Mutations in a minibinder against deoxyuridine 5'-triphosphate nucleotidohydrolase

Target, deoxyuridine 5'-triphosphate nucleotidohydrolase: MNNSNSQTIVKVKCLTPTAQIPKYEHPGDSGADLVAITEHTLKPMQWFAISTGISVEVPLGYEIQVRPRSGLASKNGITVLNTPGTIDSGYRGEIKVILLNLGPENFKITPGMKIAQLVIAPVVKGIFQEVDELSWSQRGSKGFGSTGIIDVDG

Starting binder: HERKRYRILSAALLPLADGKELIILAAEDEDGRRGILFIVEDPEGNLEVYPFATDPRDAWRTYRRILEAAQ

A model of the two together, with the target as the first chain:
Amino acid sequence: MNNSNSQTIVKVKCLTPTAQIPKYEHPGDSGADLVAITEHTLKPMQWFAISTGISVEVPLGYEIQVRPRSGLASKNGITVLNTPGTIDSGYRGEIKVILLNLGPENFKITPGMKIAQLVIAPVVKGIFQEVDELSWSQRGSKGFGSTGIIDVDG
Amino acid sequence: HERKRYRILSAALLPLADGKELIILAAEDEDGRRGILFIVEDPEGNLEVYPFATDPRDAWRTYRRILEAAQ
């Protein structure tokens, strides 16, 4: 797939002199690296919001997703913990990355370390139409929320 | 089989191979213990729920097993 056909301008404001603008490492990468500007040690099963020192502006019709960096996720068990997985086009605050350490050892985050990836994705605005019935789907009504209370058998 | 209740504090979703998704729930049990629930959903919507992990070694072992099984 040719990424040159799916480009949009994302304005980036560096909030500190040490902040780094997100960069795609390889052609075809879906995410650009987000870089920590602070030091923090994550104990196992702890999470913390890590500062990136940037804020961004995407055009209307797009959103920002913060996703785990695959090497950190597979090798160290470091993932992104996020109540919504998205940042809408109107958000102008600093991008912080909530990292969760699922690994068995302390994980030290240092300034300049690539800690997550930033993905720019198009969004559409729905026109809601009330209907009496919905078409069949394989998934049906299965699912669950990202917060709340759940009961688990077994 | 006893039913257990958890308060979800936060969540993450990670894609796995073969159209599966890993749902990671940071949660609190009825005794106030914080831990992680791992749930794997296949493309057909079936859920596999793993035991609530409050020990870091159990969480790591479960996480690694899920990742390896999805390869």
């Amino acid at each position: 797939m040719n990424n040159s056909n799916s480009q949009t301008i994302v304005k980036v404001k560096c909030l500190t002199p040490t902040a780094q603008i997100p960069k795609y490492e390889h052609p075809g990468d879906s995410g650009a690296d987000l870089v920590a500007i602070t030091e923090h040690t994550l104990k196992p099963m702890q999470w913390f919001a890590i500062s990136t020192g940037i804020s961004v502006e995407v055009p209307l019709g797009y959103e920002i997703q913060v996703r785990p960096r695959s090497g950190l996720a597979s090798k160290n068990g470091i993932t992104v913990l996020n109540t919504p997985g998205t940042i809408d086009s109107g958000y102008r605050g600093e991008i912080k990355v909530i990292l969760l350490n699922l690994g068995p050892e302390n994980f030290k985050i240092t300034p300049g370390m690539k800690i997550a990836q930033l993905v720019i994705a198009p969004v559409v605005k729905g026109i809601f139409q009330e209907v009496d019935e919905l078409s069949w789907s394989q998934r049906g009504s299965k699912g669950f929320g990202s917060t709340g209370i759940i009961d688990v058998d077994g | 089989h006893e039913r257990k209740r958890y308060r979800i504090l936060s969540a993450a979703l990670l894609p796995l191979a073969d159209g599966k998704e890993l749902i990671i729930l940071a949660a609190e049990d009825e005794d106030g213990r914080r831990g992680i629930l791992f749930i794997v959903e296949d493309p057909e919507g079936n859920l596999e729920v793993y035991p609530f992990a409050t020990d870091p070694r159990d969480a790591w072992r479960t996480y690694r097993r899920i990742l390896e099984a999805a390869q």

Nothing here is measured; the structures and outcomes alike are computed predictions.

Trial 1. Do the binder mutations S10V and A11Q make binding tighter, looser or the same compared with the reference, the best design so far (here, the starting binder)?

Prediction: Looser. In the reference, binder S10 rests on target L81 and hydrogen-bonds to T83, while binder A11 pairs its backbone with target N82 and lies against S146. The mutant cannot be placed reliably on the target. This loop may lack room for bigger side chains, though either mutation could be responsible.

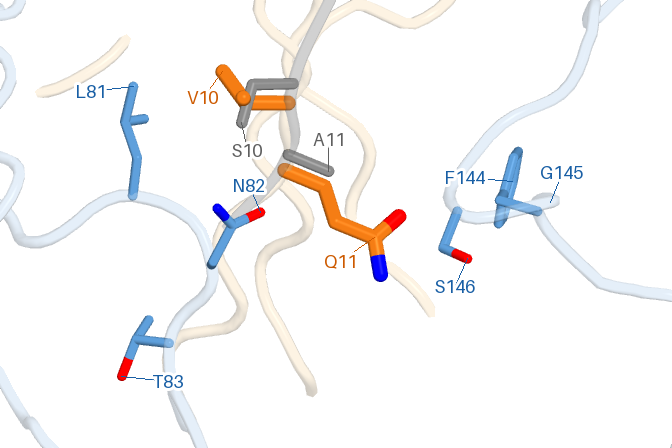
S10V and A11Q near target L81, N82, T83 and S146, with old side chains gray, new ones orange and target residues blue. The close-ups each come from a single predicted structure, whose polar contacts are dashed; the description keeps to bonds found in a majority of the models.

Trial 2. Is I36W expected to increase the binder's affinity for the target?

Prediction: No; a large decrease is expected. I36, on the binder's fourth strand, sits against a hydrophobic patch of target M45, L100 and L102. With tryptophan, no dependable bound arrangement emerges, which suggests that its double ring is too big for the site.

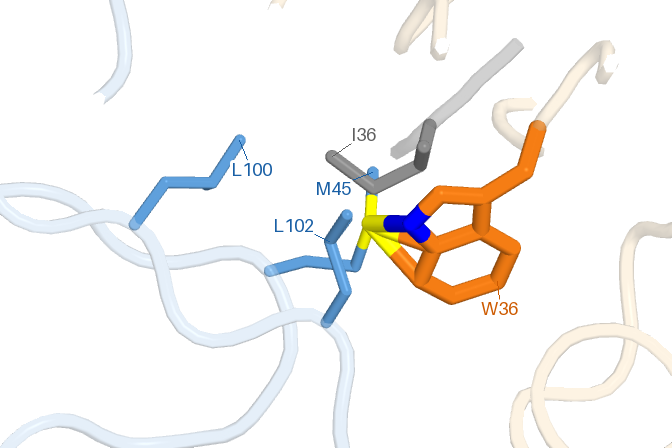
I36W with target M45, L100 and L102.

Trial 3. What is the expected binding outcome of W60S?

Prediction: Likely much impaired relative to the reference. W60, on the binder's helix, lies against target loop residues G103 and P104, whereas the serine variant's position on the target is uncertain. Glycine and proline offer a good surface for an aromatic ring, and a small polar side chain probably cannot cover it.

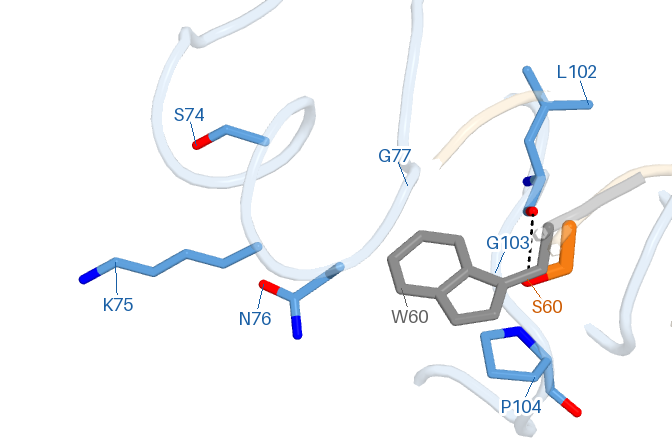
W60S with target N76, G77, G103 and P104.

Trial 4. Are E2A and K4R together positive, negative or null for affinity?

Prediction: Negative, most likely. At the start of the binder's first strand, E2 and K4 form backbone hydrogen bonds with target G154 and V152, respectively. After mutation, A2 has no lasting contact and R4 only grazes target V152. The strand pairing appears to fray, though neither mutation is tested alone.

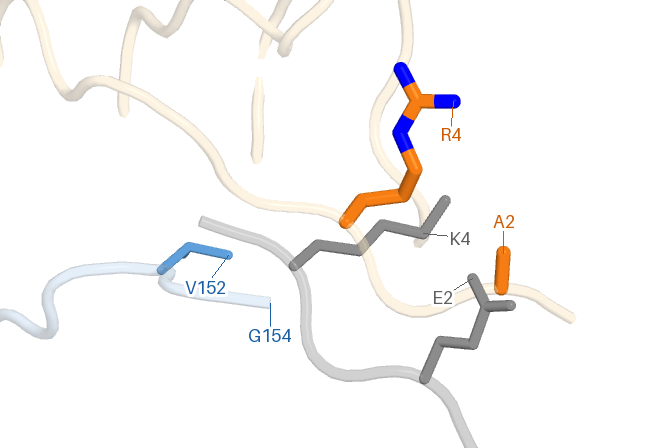
E2A and K4R with target V152 and G154.

Trial 5. Do H1Q and G45W improve complementarity at the interface?

Prediction: No, modelled binding is about unchanged, so neither is kept. At the binder's N-terminus, H1 brushes target G154, and Q1 is similarly peripheral beside D153 and G154. On the binder's fifth strand, W45 leans on target R139, where glycine only skims K142. The added contact brings no evident benefit.

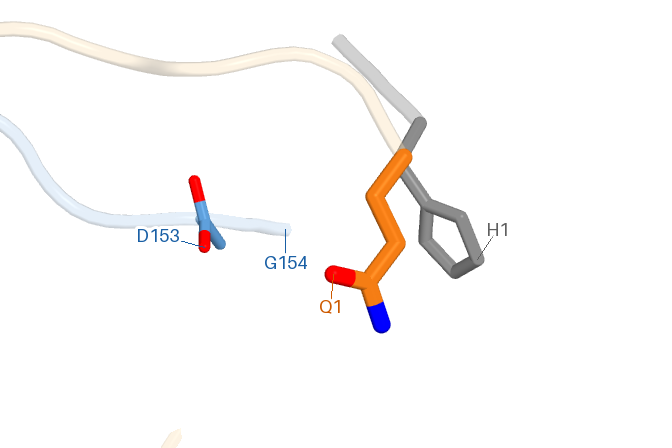
H1Q with target D153 and G154.

Trial 6. What is the verdict on N46W: tighter, looser or the same binding?

Prediction: Looser. Neither side chain at this position on the binder's fifth strand holds a contact with the target, so local contacts do not explain the result. The effect may be indirect: the binder shifts, its E2 and K4 lose their backbone bonds to target G154 and V152, and its R5 leaves target I149.

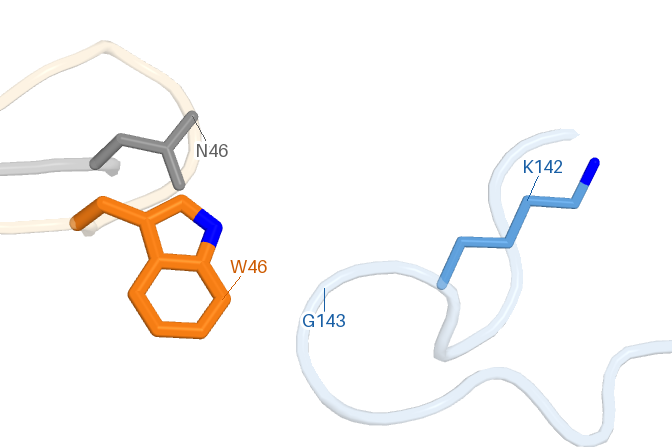
N46W with target K142 and G143.

Trial 7. Are A12L and E44D expected to increase affinity?

Prediction: No; a large decrease is expected. A12, on the binder's second strand, lightly touches target V80 and L81, and binder loop residue E44 rests on target Q138. The mutant yields no trustworthy complex. Leucine may crowd a closely fitting spot, but the shorter acid could also contribute.

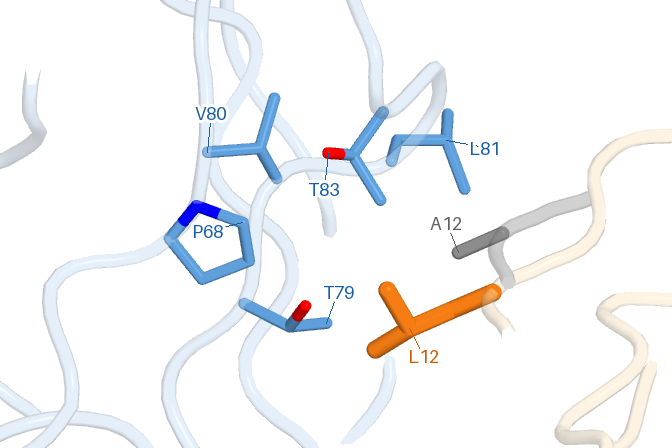
A12L with target T79, V80 and L81.

Trial 8. What is the expected binding outcome of S10A and A11S?

Prediction: Likely improved, and this variant becomes the reference. In the binder's loop, A10 still rests on target L81 but gives up the hydrogen bond to T83. Binder S11 keeps alanine's backbone bond to target N82 and its contact with S146. Set beside trial 1, this suggests that small size matters more here than the bond to target T83.

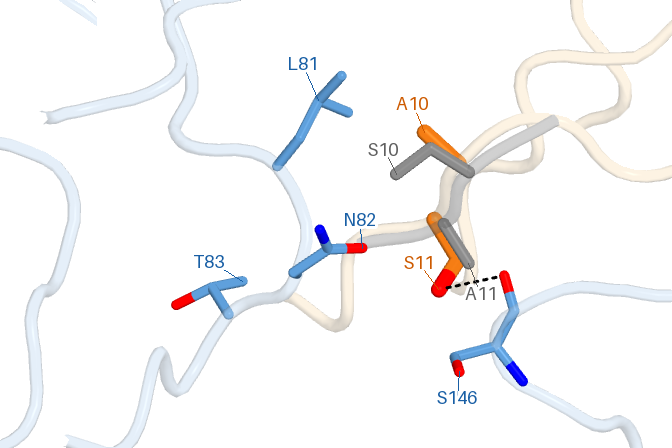
S10A and A11S with target L81, N82, T83 and S146.

Trial 9. Are I39P and E44D together positive, negative or null for affinity?

Prediction: Negative, most likely. Binder P39 meets target F144 as isoleucine does, while D44 loses glutamate's faint contact with target Q138. Elsewhere, binder L13 and L14 gain contacts around target T79, but binder Y63 parts from target A73 and G77. Proline lacks a backbone NH and may distort the fourth strand, although its effect is not isolated.

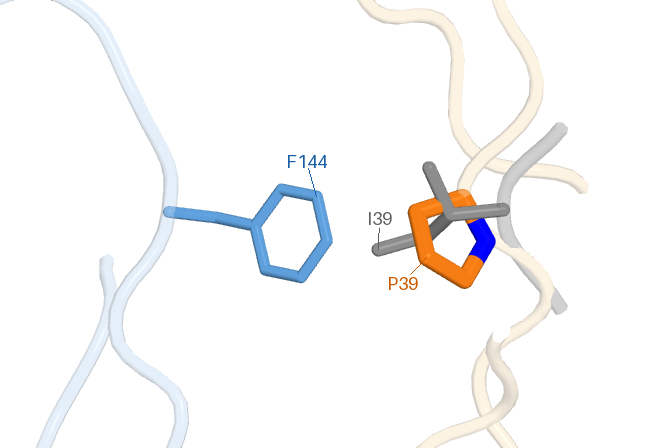
I39P with target F144.

Trial 10. Does Y63L improve complementarity at the interface?

Prediction: No, modelled binding worsens. Y63, on the binder's helix, hydrogen-bonds to the backbone of target A73 and lies against G77 and L102; leucine retains only L102. Binder W60 picks up target G77, but binder R64 loses its bond to the backbone of target S74. Tyrosine's reach and hydroxyl seem to suit this partly polar site.

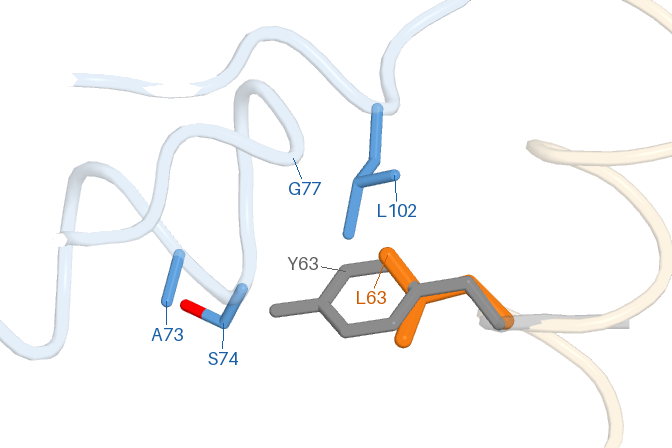
Y63L with target A73, S74, G77 and L102.

Trial 11. What is the verdict on I8V with L37V: tighter, looser or the same binding?

Prediction: About the same, so the reference stands. On the binder's first strand, V8 preserves isoleucine's contacts with target T147, G148 and I150, including the backbone bond to G148. On the fourth strand, V37 loses a marginal contact with target I150, while binder L14 gains one with target P68. The shorter side chains appear adequate.

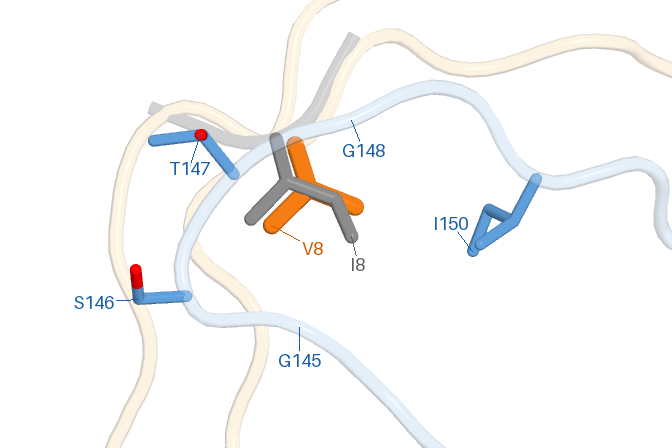
I8V with target T147, G148 and I150.

Trial 12. Is A26P expected to increase affinity?

Prediction: Yes, an increase is expected, and the mutation joins the reference. A26, on the binder's third strand, touches target W47, whereas proline reaches both W47 and L81. Binder K4 also gains contact with target G154. Proline often disrupts strands, but here its ring plausibly fills a hydrophobic gap.

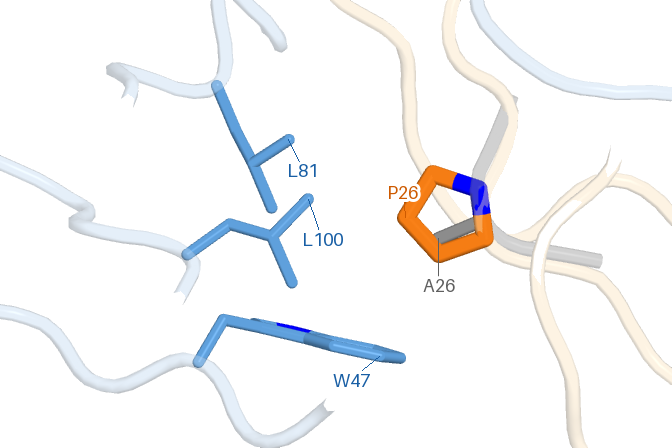
A26P with target W47, L81 and L100.

Trial 13. What is the expected binding outcome of L47F and A59V?

Prediction: Likely improved relative to the reference, and both are carried forward. On the binder's fifth strand, F47 takes over leucine's contact with target F144, making an aromatic pair. On the helix, V59 keeps alanine's contact with target M45 and adds L102. Binder L25 and L37 settle against target S146 and I150, while binder R3 and R5 lose packing against target D151. Fuller hydrophobic contact probably helps, but the credit cannot be divided between the mutations.

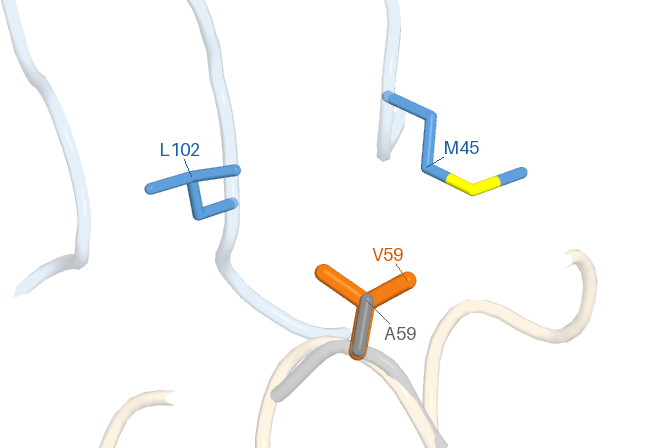
A59V with target M45 and L102.

Trial 14. Is D55E positive, negative or null for affinity?

Prediction: Null, most likely, and it is not kept. Binder loop residue D55 scarcely reaches target M45, and glutamate has no persistent contact. Although some contacts shift elsewhere, exchanging one acid for another at the rim seems to matter little.

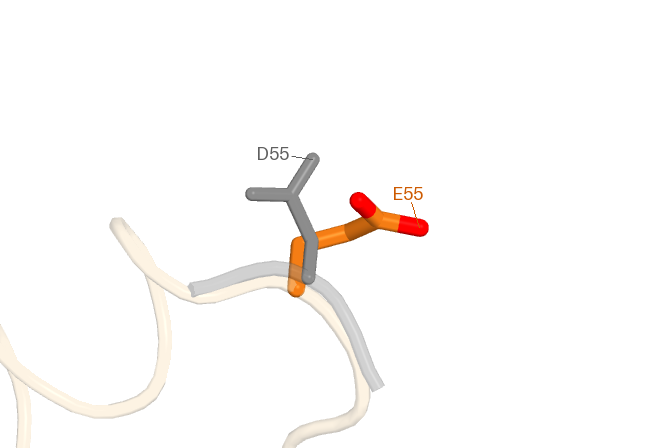
D55E, with no target residue close enough to be drawn.

Trial 15. Do I8L and Y63L improve complementarity at the interface?

Prediction: No, modelled binding worsens. Binder L8 keeps isoleucine's contacts and adds target S146, but binder L63 again loses target A73 and G77, holding only L102. Since Y63L is unfavorable alone in trial 10, it is the likelier cause.

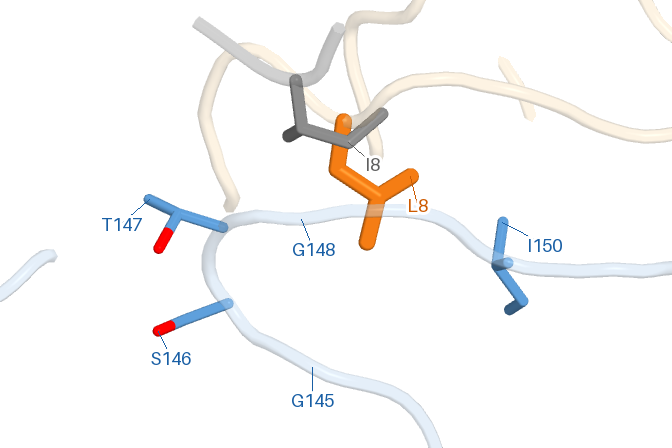
I8L with target S146, T147, G148 and I150.

Trial 16. What is the verdict on I36F with G45E: tighter, looser or the same binding?

Prediction: About the same, and neither is kept. In this reference, binder I36 rests only on target L102; phenylalanine reaches M45 and L100 too. Binder E45 lies against target R139, which glycine only grazes. Losses elsewhere, including the bonds from binder E2 and E44 to target G154 and Q138, may offset these gains. Position 36 apparently accepts a single ring, unlike the larger tryptophan in trial 2.

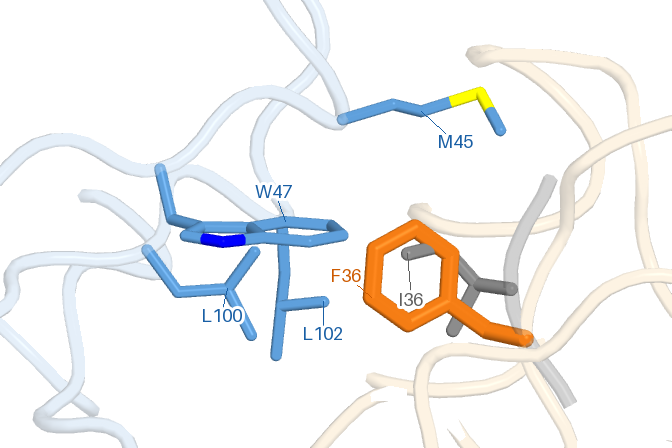
I36F with target M45, W47, L100 and L102.

Trial 17. Is F47Y expected to increase affinity?

Prediction: No; little change is expected, and F47 stays. Tyrosine maintains the contact with target F144 and adds G143. Binder V49 gains contact with target F144 as binder I23 loses it. The extra hydroxyl seems to rearrange the packing without improving it.

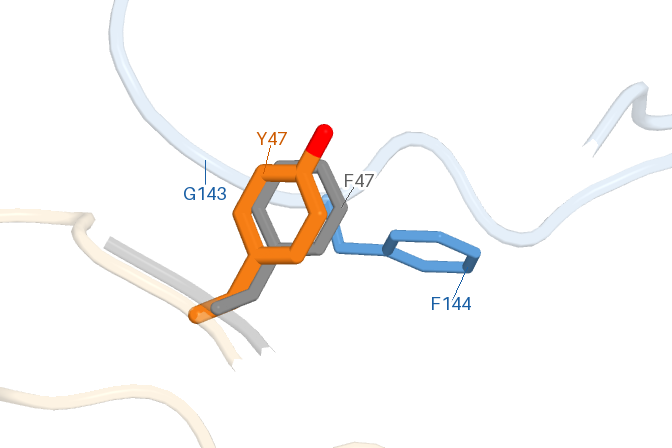
F47Y with target G143 and F144.

Trial 18. What is the expected binding outcome of S11A and W60D?

Prediction: Likely much impaired relative to the reference. Binder A11 keeps the backbone bond to target N82 and adds contact with S146. Binder D60 still meets target G103 and P104 but loses tryptophan's contact with N76, and it puts a charge on a largely nonpolar surface. Given trial 3, losing tryptophan is the probable cause, though W60D is not tested alone.

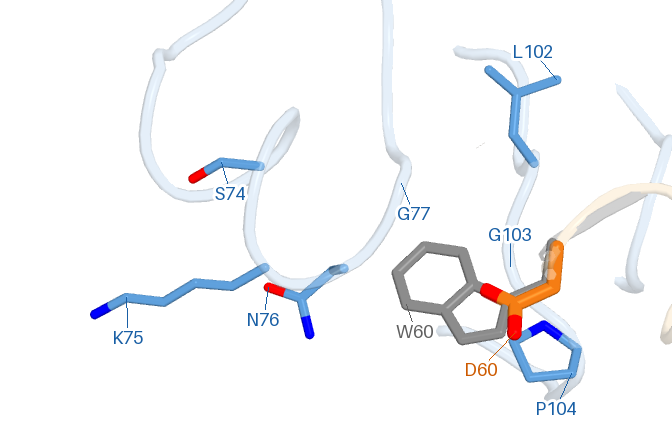
W60D with target N76, G103 and P104.

Which design is best overall? The variant from trial 13, carrying S10A, A11S, A26P, L47F and A59V, is predicted to bind far better than the start, and its interface is modelled with confidence.

Its sequence: HERKRYRILASALLPLADGKELIILPAEDEDGRRGILFIVEDPEGNFEVYPFATDPRDVWRTYRRILEAAQ

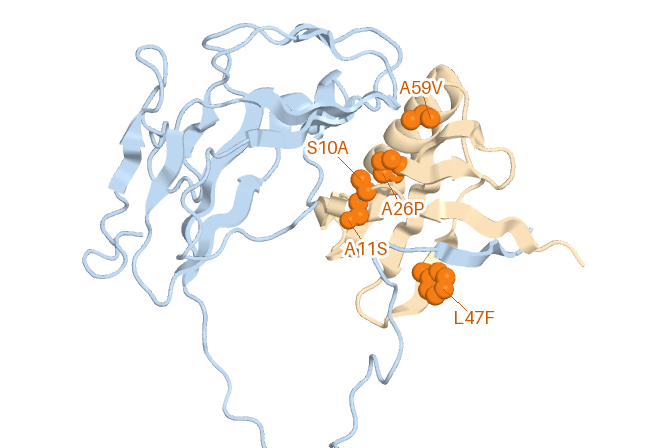
The whole final complex, with the target pale blue, the binder pale orange and side chains that differ from the start as orange spheres.

What does this target want from a binder? The predictions favor an N-terminal stretch whose backbone pairs with target residues G148 to G154, with a branched hydrophobic side chain, isoleucine or valine, at binder position 8. Salt bridges from binder R3, R5 and E41 to target D153, D151 and R139 accompany this pairing, though they are untested. Small residues are favored at binder positions 10 to 12, beside target L81 and N82, and proline at 26, against target W47 and L81.

On the binder's helix, the predictions favor tryptophan at 60 over target G103 and P104, and tyrosine at 63 to reach the backbone of target A73. The patch around target M45 and L102 suits isoleucine or phenylalanine at binder position 36. Valine at 59 meets the same patch and is favored together with an aromatic ring at 47, against target F144.

The predictions argue against tryptophan at binder positions 36 and 46, small polar replacements for W60, and leucine at 63. On the weaker evidence of paired mutations, they also discourage bulk at 10 to 12, proline at 39, aspartate at 44, and E2A with K4R.